The binding site on this bacterial DUF1971 domain-containing protein poses a mixed chemical problem. Lysines, histidines and serines lie among prolines and other nonpolar residues, many in loops, so an antibody Fv must cover hydrophobic surface while satisfying nearby charges and hydrogen-bonding groups. All structures and binding outcomes here are computed by a model rather than measured.

Target sequence: MLKALPDNLVAYKRTPEFTKTSIPQGLLHSHSTKAEVWGKIVVLAGELTYRILEPTIEEILLTPTQFGIVEPTIHHEVVPYRGVCFYVEFYRDPLPHR

Starting Fv: VH: QVQLVQSGAEVKKPGSSVKVSCKASGGNLYKLAVSWVRQAPGQGLEWMGGIIQFLESINYAQKFQGRVTITADESSAYMELSSLRSEDTAVYYCATNDGKLNSLDLAYWGQGTLVTVSS VL: DIQMTQSPSTLSASVGDRVTITCRASQNIKDLLAWYQQKPGKAPNLLIYKASSLQTGVPSRFSGSGSGTEFTLTISSLQPDDLATYYCQQSKSLGTFGQGTKVEVK

Structure prediction before any mutation:
């Protein structure tokens, strides 16, 4: 997993906050983001395993001090723990032809 | 309860493109997973791809990668298939989950759109 | 890609018979399997999701079982309205359908 988002990206959209019981099923199973769309998984409370499925399986424990970075088109899923509260913030290059 | 109404039948020449629309009523598509599924005459169901707008999620079956583009807004979804061949003659369905099901559990289906590709 | 293989391809049965259709996945899909019914000229209709959960409005003679790689749709007593083609679909990765099983009257 990358340690930081590329510097040229700006946030443009954010999901609602999710808990273990409110998390959309689409996040619990292999999925990917659109081309050119990056994600930041921000944990507000508790813990969340972020599982990157390609090129090889990588698992990162996300906490209030460890966010996740979602690269465009990469298949991934999450495993929520009891007491987790998190959201996803989406980023893009506002000037993609530079 | 979402109802899905698709655009009408189309006849296309090989090498052209087709764009099929799917209009939702009785709800909106923003939080739903929308899939496109096709069925050639006398054949089985074939999943092409799907979109989940609020998660910025889009996926295509490998067979269609590079030829299919799926887009959506709150009221409608669209599937565009390019470089058409005679083998692309099929009925094209849009379908959604119901928000409480898995994103690929297709609870609601459009009526289908026949696309015929012939010279 | 996860491949789904249905058997049999065609099944001939009498009204009142117990009908069993099998679906096999090429890898472990847990319980992420759905069953659909399709009548000629109609869109498919969701019967079963999550391997064994009955969709609202589906008659109780339909049941699903299995997990991992082998799954079964059972019709406990075949009715005339059940004459259709049945498809399984995995939802672990993308959305692959089986080839279908056509159920006909003997």
């Amino acid at each position: 997993m990358l340690k930081a988002l590329p510097d040229n990206l700006v946030a443009y959209k954010r999901t609602p906050e999710f808990t273990k019981t409110s998390i959309p099923q689409g996040l619990l199973h292999s999925h990917s983001t659109k081309a050119e769309v990056w994600g930041k998984i921000v944990v507000l409370a508790g813990e969340l395993t972020y599982r990157i499925l390609e090129p090889t399986i990588e698992e990162i424990l996300l906490t209030p001090t460890q966010f996740g970075i979602v690269e465009p088109t990469i298949h991934h899923e999450v495993v929520p723990y009891r007491g987790v509260c998190f959201y996803v913030e989406f980023y893009r290059d506002p000037l993609p032809h530079r | 309860q979402v109802q899905l109404v698709q655009s009408g039948a189309e006849v296309k020449k090989p090498g052209s493109s087709v764009k099929v629309s799917c209009k939702a009523s009785g709800g909106n598509l923003y939080k739903l997973a929308v899939s496109w599924v096709r069925q050639a005459p006398g054949q089985g169901l074939e999943w092409m791809g799907g979109i989940i707008q609020f998660l910025e999620s889009i996926n295509y079956a490998q067979k269609f990668q590079g030829r299919v583009t799926i887009t959506a807004d709150e009221s409608s979804a669209y599937m565009e298939l390019s470089s058409l061949r005679s083998e692309d003659t099929a009925v094209y369905y849009c379908a959604t989950n119901d928000g409480k099901l898995n994103s690929l559990d297709l609870a609601y289906w459009g009526q289908g759109t026949l696309v015929t590709v012939s010279s | 890609d996860i491949q789904m293989t249905q058997s049999p391809s065609t099944l001939s049965a009498s009204v009142g018979d117990r009908v069993t259709i099998t679906c096999r996945a090429s890898q472990n899909i847990k319980d992420l399997l759905a069953w659909y019914q399709q009548k000629p000229g109609k869109a498919p209709n969701l019967l079963i999701y999550k391997a064994s959960s009955l969709q609202t409005g589906v008659p109780s003679r339909f049941s699903g079982s299995g997990s991992g790689t082998e799954f079964t749709l059972t019709i406990s007593s075949l009715q005339p309205d059940d004459l259709a083609t049945y498809y399984c679909q995995q939802s672990k990765s993308l959305g692959t359908f089986g080839q279908g099983t056509k159920v006909e009257v003997k």

Numbering is sequential along each chain, and antibody residues are labelled heavy or light. Each candidate is made from the parent, the best design so far, and compared with it.

## Heavy E56→R and S103→Y

Heavy E56, in CDR-H2, forms salt bridges with target K13 and K34 and lies against Y12, V37 and F90. Heavy S103, in CDR-H3, grazes target G26. Bearing both substitutions, the binder is predicted to bind less strongly, and the parent stays. The model cannot place this candidate reliably, but repulsion between arginine and the lysines is a plausible cause.

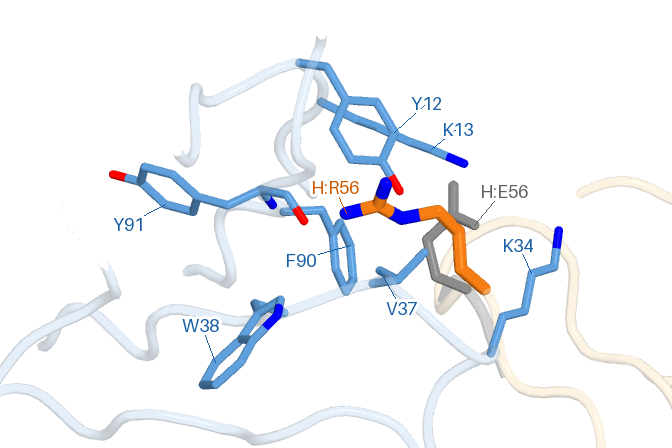
Heavy E56→R overlaid on the parent's pose, with the old side chain gray, the new one orange, and target residues including K13 and K34 blue. Each close-up shows one of several predicted models, with close polar atoms joined by dashes; the text follows the consensus of the predictions, so the two can differ.

## Heavy L55→G and N59→F

In CDR-H2, heavy L55 rests against target P24, G26 and L27, while heavy N59 hydrogen-bonds to target S32 and H75. The model places this pair below the parent, which is kept. No dependable structure emerges. Glycine presumably gives up nonpolar contact, and phenylalanine cannot make asparagine's hydrogen bonds.

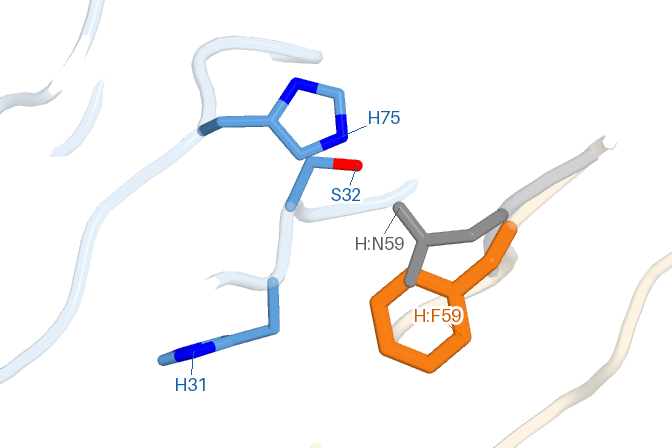
Heavy N59→F overlaid on the parent's pose, beside target H31, S32 and H75.

## Heavy S57→D

Heavy S57, in CDR-H2, hydrogen-bonds to the backbone of target S32. The substitution is predicted to be detrimental to binding and is dropped. The new geometry is uncertain, but aspartate lacks serine's hydrogen-bond donor and may bring a charge too close to a backbone carbonyl.

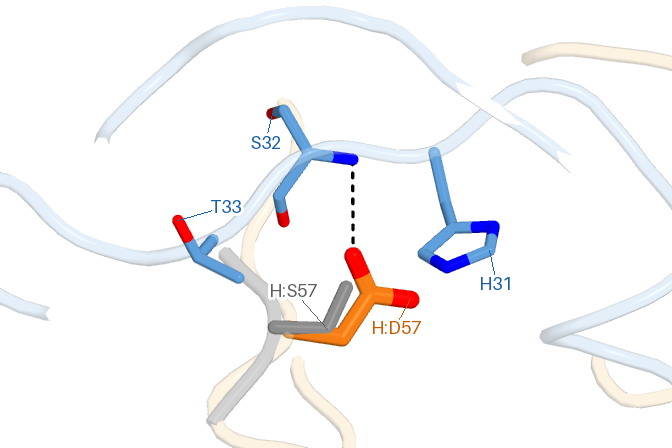
Heavy S57→D with target H31, S32 and T33.

## Heavy I51→V and S103→N

Heavy I51, in CDR-H2, has no persistent target contact, and heavy S103 only brushes target G26. Given these substitutions, the model expects essentially unaltered binding, so the parent stays. Heavy N103 hydrogen-bonds to the target G26 backbone, but heavy L55 loses target P24 and heavy I58 loses its bonds to target S32. Gains and losses may cancel.

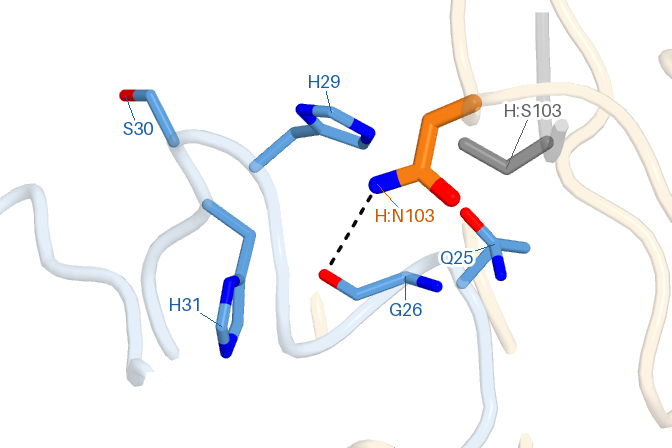
Heavy S103→N with target Q25, G26 and H29.

## Heavy Q53→S

Heavy Q53, in CDR-H2, hydrogen-bonds through its backbone to target K13. The variant is predicted to bind about as well as the parent and is not adopted. Serine keeps the same bond, which suggests that the side chain matters little here.

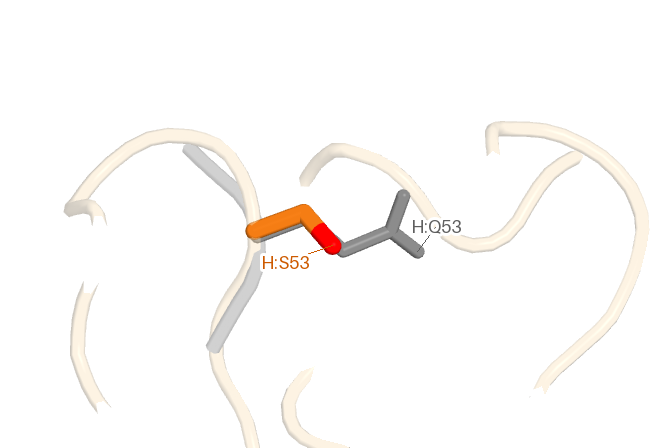
Heavy Q53→S, with no target residue near enough to be drawn.

## Heavy Y30→F and N59→S

Heavy Y30, in CDR-H1, hydrogen-bonds to target K13, as heavy N59 does to target S32 and H75. With both substitutions, the binder is expected to bind less strongly, and neither is kept. Its placement is unresolved. Phenylalanine lacks the tyrosine hydroxyl and serine may be too short to reach both partners, so either could be responsible.

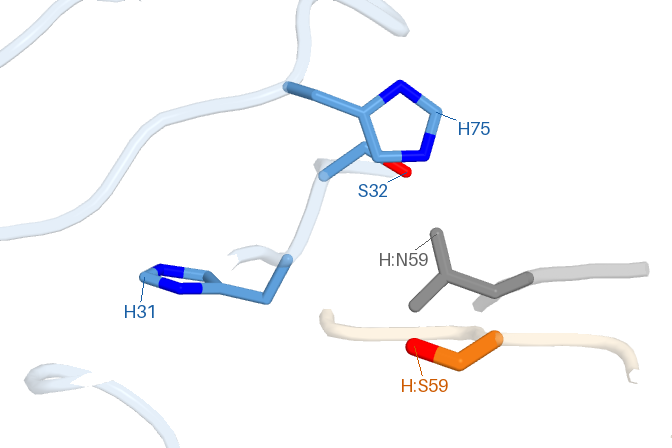
Heavy N59→S with target H31, S32 and H75.

## Heavy N59→E and S103→T

Heavy N59 links target S32 and H75, while heavy S103 makes marginal contact with target G26. The prediction places this candidate far above the parent, and it becomes the new parent.

Heavy E59 keeps both hydrogen bonds, adds one to the target S32 backbone and lies against H31. Heavy T103 merely skims target Q25. Elsewhere, heavy F54 gains target P16, heavy N102 trades its bond to target H29 for bonds to the I23 and Q25 backbones, and heavy S57 loses its bond to target S32. Glutamate's longer reach and accepting oxygens plausibly suit this polar patch, although its effect cannot be separated from threonine's.

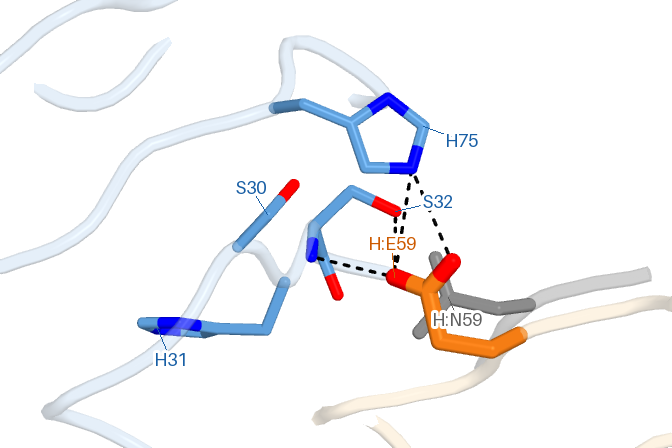
Heavy N59→E with target S30, H31, S32 and H75.

## Heavy I58→L

Heavy I58, in CDR-H2, bonds through its backbone to target S32 and leans on K34. The substitution is predicted to benefit binding and is carried forward. Leucine makes the same contacts, and heavy L55 gains contact with target G26. A subtle settling of the loop is possible, but the contacts do not clearly explain the gain.

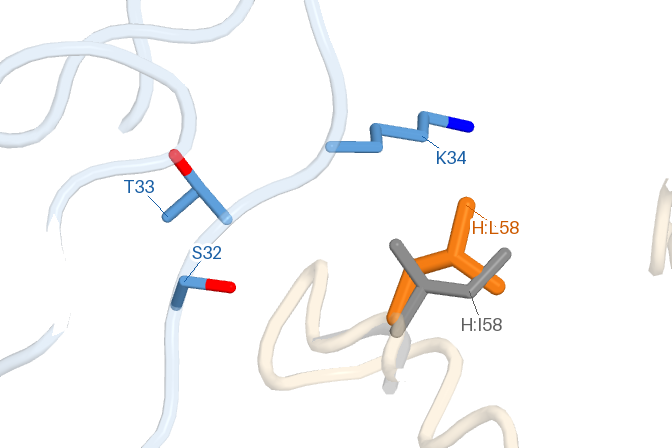
Heavy I58→L with target S32, T33 and K34.

## Heavy L55→R and L104→D

Heavy L55 covers target P24, G26 and L27, and heavy L104, in CDR-H3, sits against target Q25. Given this pair, the model expects greatly diminished binding, and the parent stands. No reliable complex is obtained. Both substitutions put a charge where leucine packed, probably at a cost in shedding water.

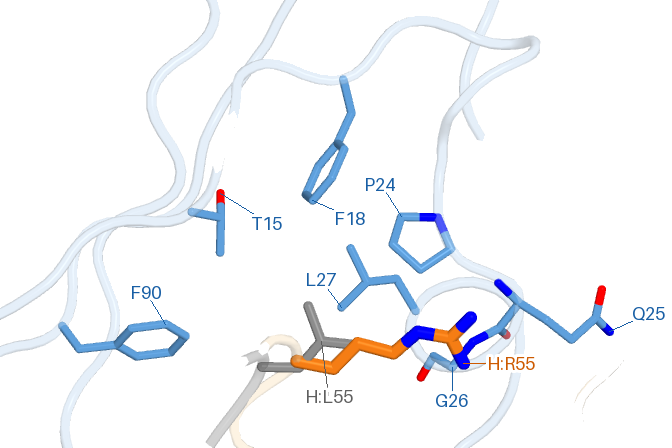
Heavy L55→R overlaid on the parent's pose, near target P24, G26 and L27.

## Heavy Y30→M

In the current parent, heavy Y30 both hydrogen-bonds to target K13 and lies against it. The variant is predicted to bind far less avidly and is discarded. Methionine hardly reaches the lysine and has no side-chain oxygen to offer it, suggesting that this position needs a polar partner for that charge.

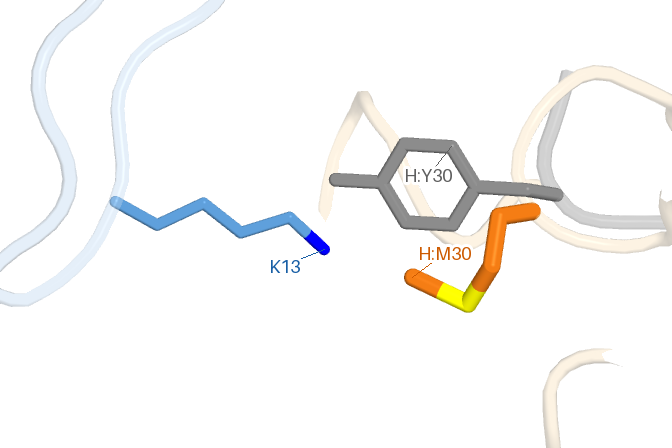
Heavy Y30→M with target K13.

## Heavy L55→Y and light L32→Y

Heavy L55 contacts target P24, G26 and L27, while light L32, in CDR-L1, touches target H29. Bearing both tyrosines, the binder is predicted to bind much less strongly, so the parent is retained. Heavy Y55 keeps the leucine's partners, and light Y32 adds contact with target Q25 and a hydrogen bond to H29. However, heavy F54 loses target P24 and heavy L104 loses target Q25. One or both rings may displace these neighbours.

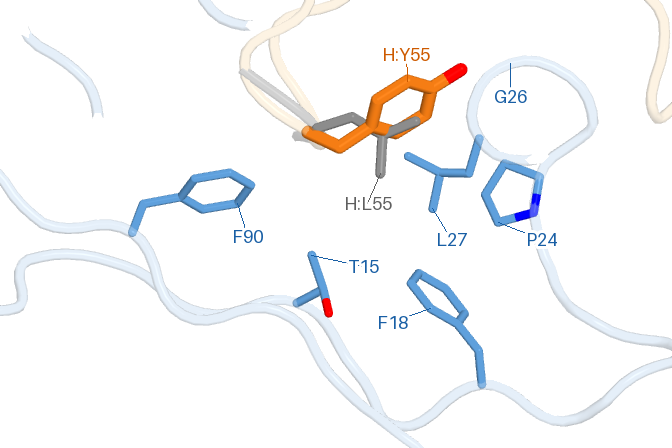
Heavy L55→Y with target F18, P24, G26 and L27.

## Light K92→Y and S93→T

In CDR-L3, light K92 lies against target H29 and light S93 grazes target S30. Modelling places the pair above the parent, and both are carried forward. The two new residues contact target H29, the tyrosine also through a hydrogen bond, while light L32 loses its contact there. A neutral aromatic ring and an added methyl group may together fit the histidine better.

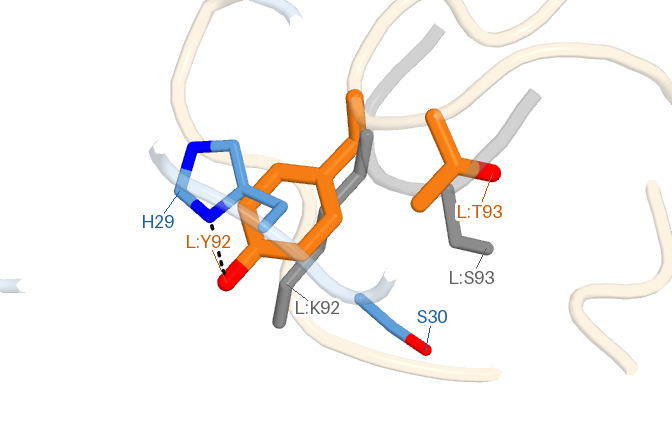
Light K92→Y and S93→T with target H29 and S30.

## Heavy Y30→E

Heavy Y30 still meets target K13 through packing and a hydrogen bond. The substitution is predicted to be roughly neutral for binding, and tyrosine stays. Glutamate forms a salt bridge with the lysine, apparently replacing the polar interaction that methionine cannot supply.

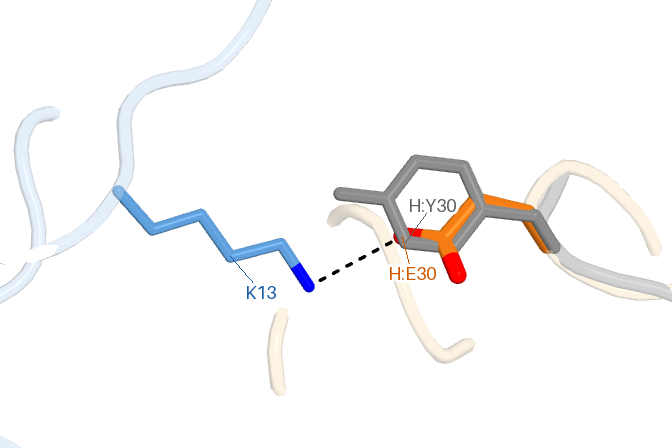
Heavy Y30→E with target K13.

## Heavy I51→V and E56→R

Heavy I51 now touches target K34, and heavy E56 pairs with target K13 and K34 while hydrogen-bonding to Y12. Given these substitutions, the model expects sharply diminished binding, and both are rejected. The bound arrangement is uncertain. Charge reversal is the likelier cause, since both candidates carrying this arginine fall behind, whereas the valine also appears in a neutral one. Neither is tested alone.

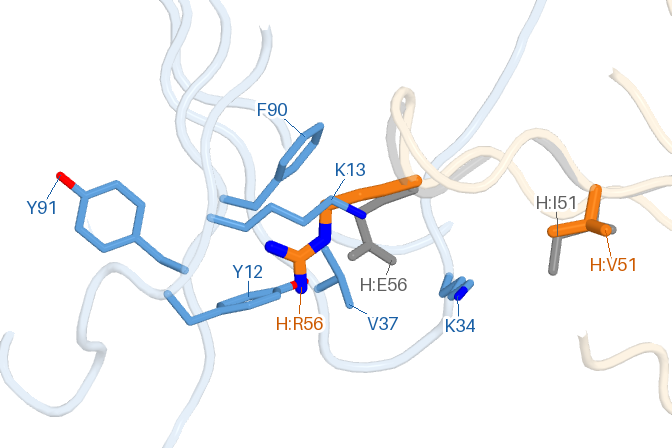
Heavy E56→R and I51→V overlaid on the parent's pose, near target Y12, K13 and K34.

## Heavy T103→Y and light K30→I

Heavy T103 has no lasting target contact, and light K30, in CDR-L1, only brushes target H29. The variant is predicted to bind far less avidly than the parent and is set aside. Heavy Y103 reaches target P24 and G26, while light I30 remains peripheral. Despite some new light-chain contacts, heavy F54 loses target F18, heavy L55 loses target G26, and heavy L58 loses its backbone bond to target S32. The tyrosine may be crowding CDR-H2 out of position.

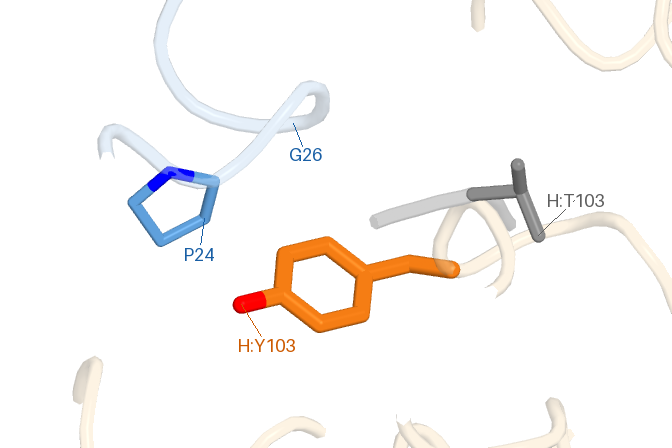
Heavy T103→Y with target P24 and G26, the parent overlaid on the candidate's pose.

## The final design and what the target favors

The best design combines heavy I58→L, N59→E and S103→T with light K92→Y and S93→T. It is predicted to bind far better than the starting Fv, with a confidently modelled interface.

Final Fv: VH: QVQLVQSGAEVKKPGSSVKVSCKASGGNLYKLAVSWVRQAPGQGLEWMGGIIQFLESLEYAQKFQGRVTITADESSAYMELSSLRSEDTAVYYCATNDGKLNTLDLAYWGQGTLVTVSS VL: DIQMTQSPSTLSASVGDRVTITCRASQNIKDLLAWYQQKPGKAPNLLIYKASSLQTGVPSRFSGSGSGTEFTLTISSLQPDDLATYYCQQSYTLGTFGQGTKVEVK

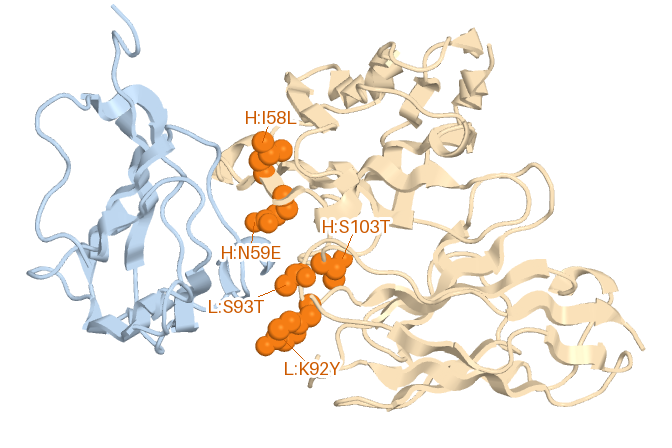
The final complex, with the target pale blue, the binder pale orange and the substituted side chains as orange spheres.

The predictions favor an interface centred on CDR-H2, although paired substitutions leave many individual roles inferred. Glutamate suits heavy 56, facing target K13 and K34, and heavy 59, facing target S32 and H75. Nonpolar heavy F54 and L55 cover the patch around target P24, and leucine is preferred to isoleucine at heavy 58, whose backbone pairs with target S32.

Around this core, heavy 30 favors tyrosine or glutamate as a partner for target K13. Heavy N102 and L104 hold the region around target Q25, and light Y92 and T93 engage target H29. Heavy 103 appears best kept small.

The predictions disfavor arginine at heavy 56, aspartate at heavy 57 and nonpolar side chains at heavy 30. Candidates also fall behind when they replace heavy L55 or L104, or put phenylalanine or serine at heavy 59. Added bulk appears unhelpful wherever its new contacts come at the expense of those in CDR-H2.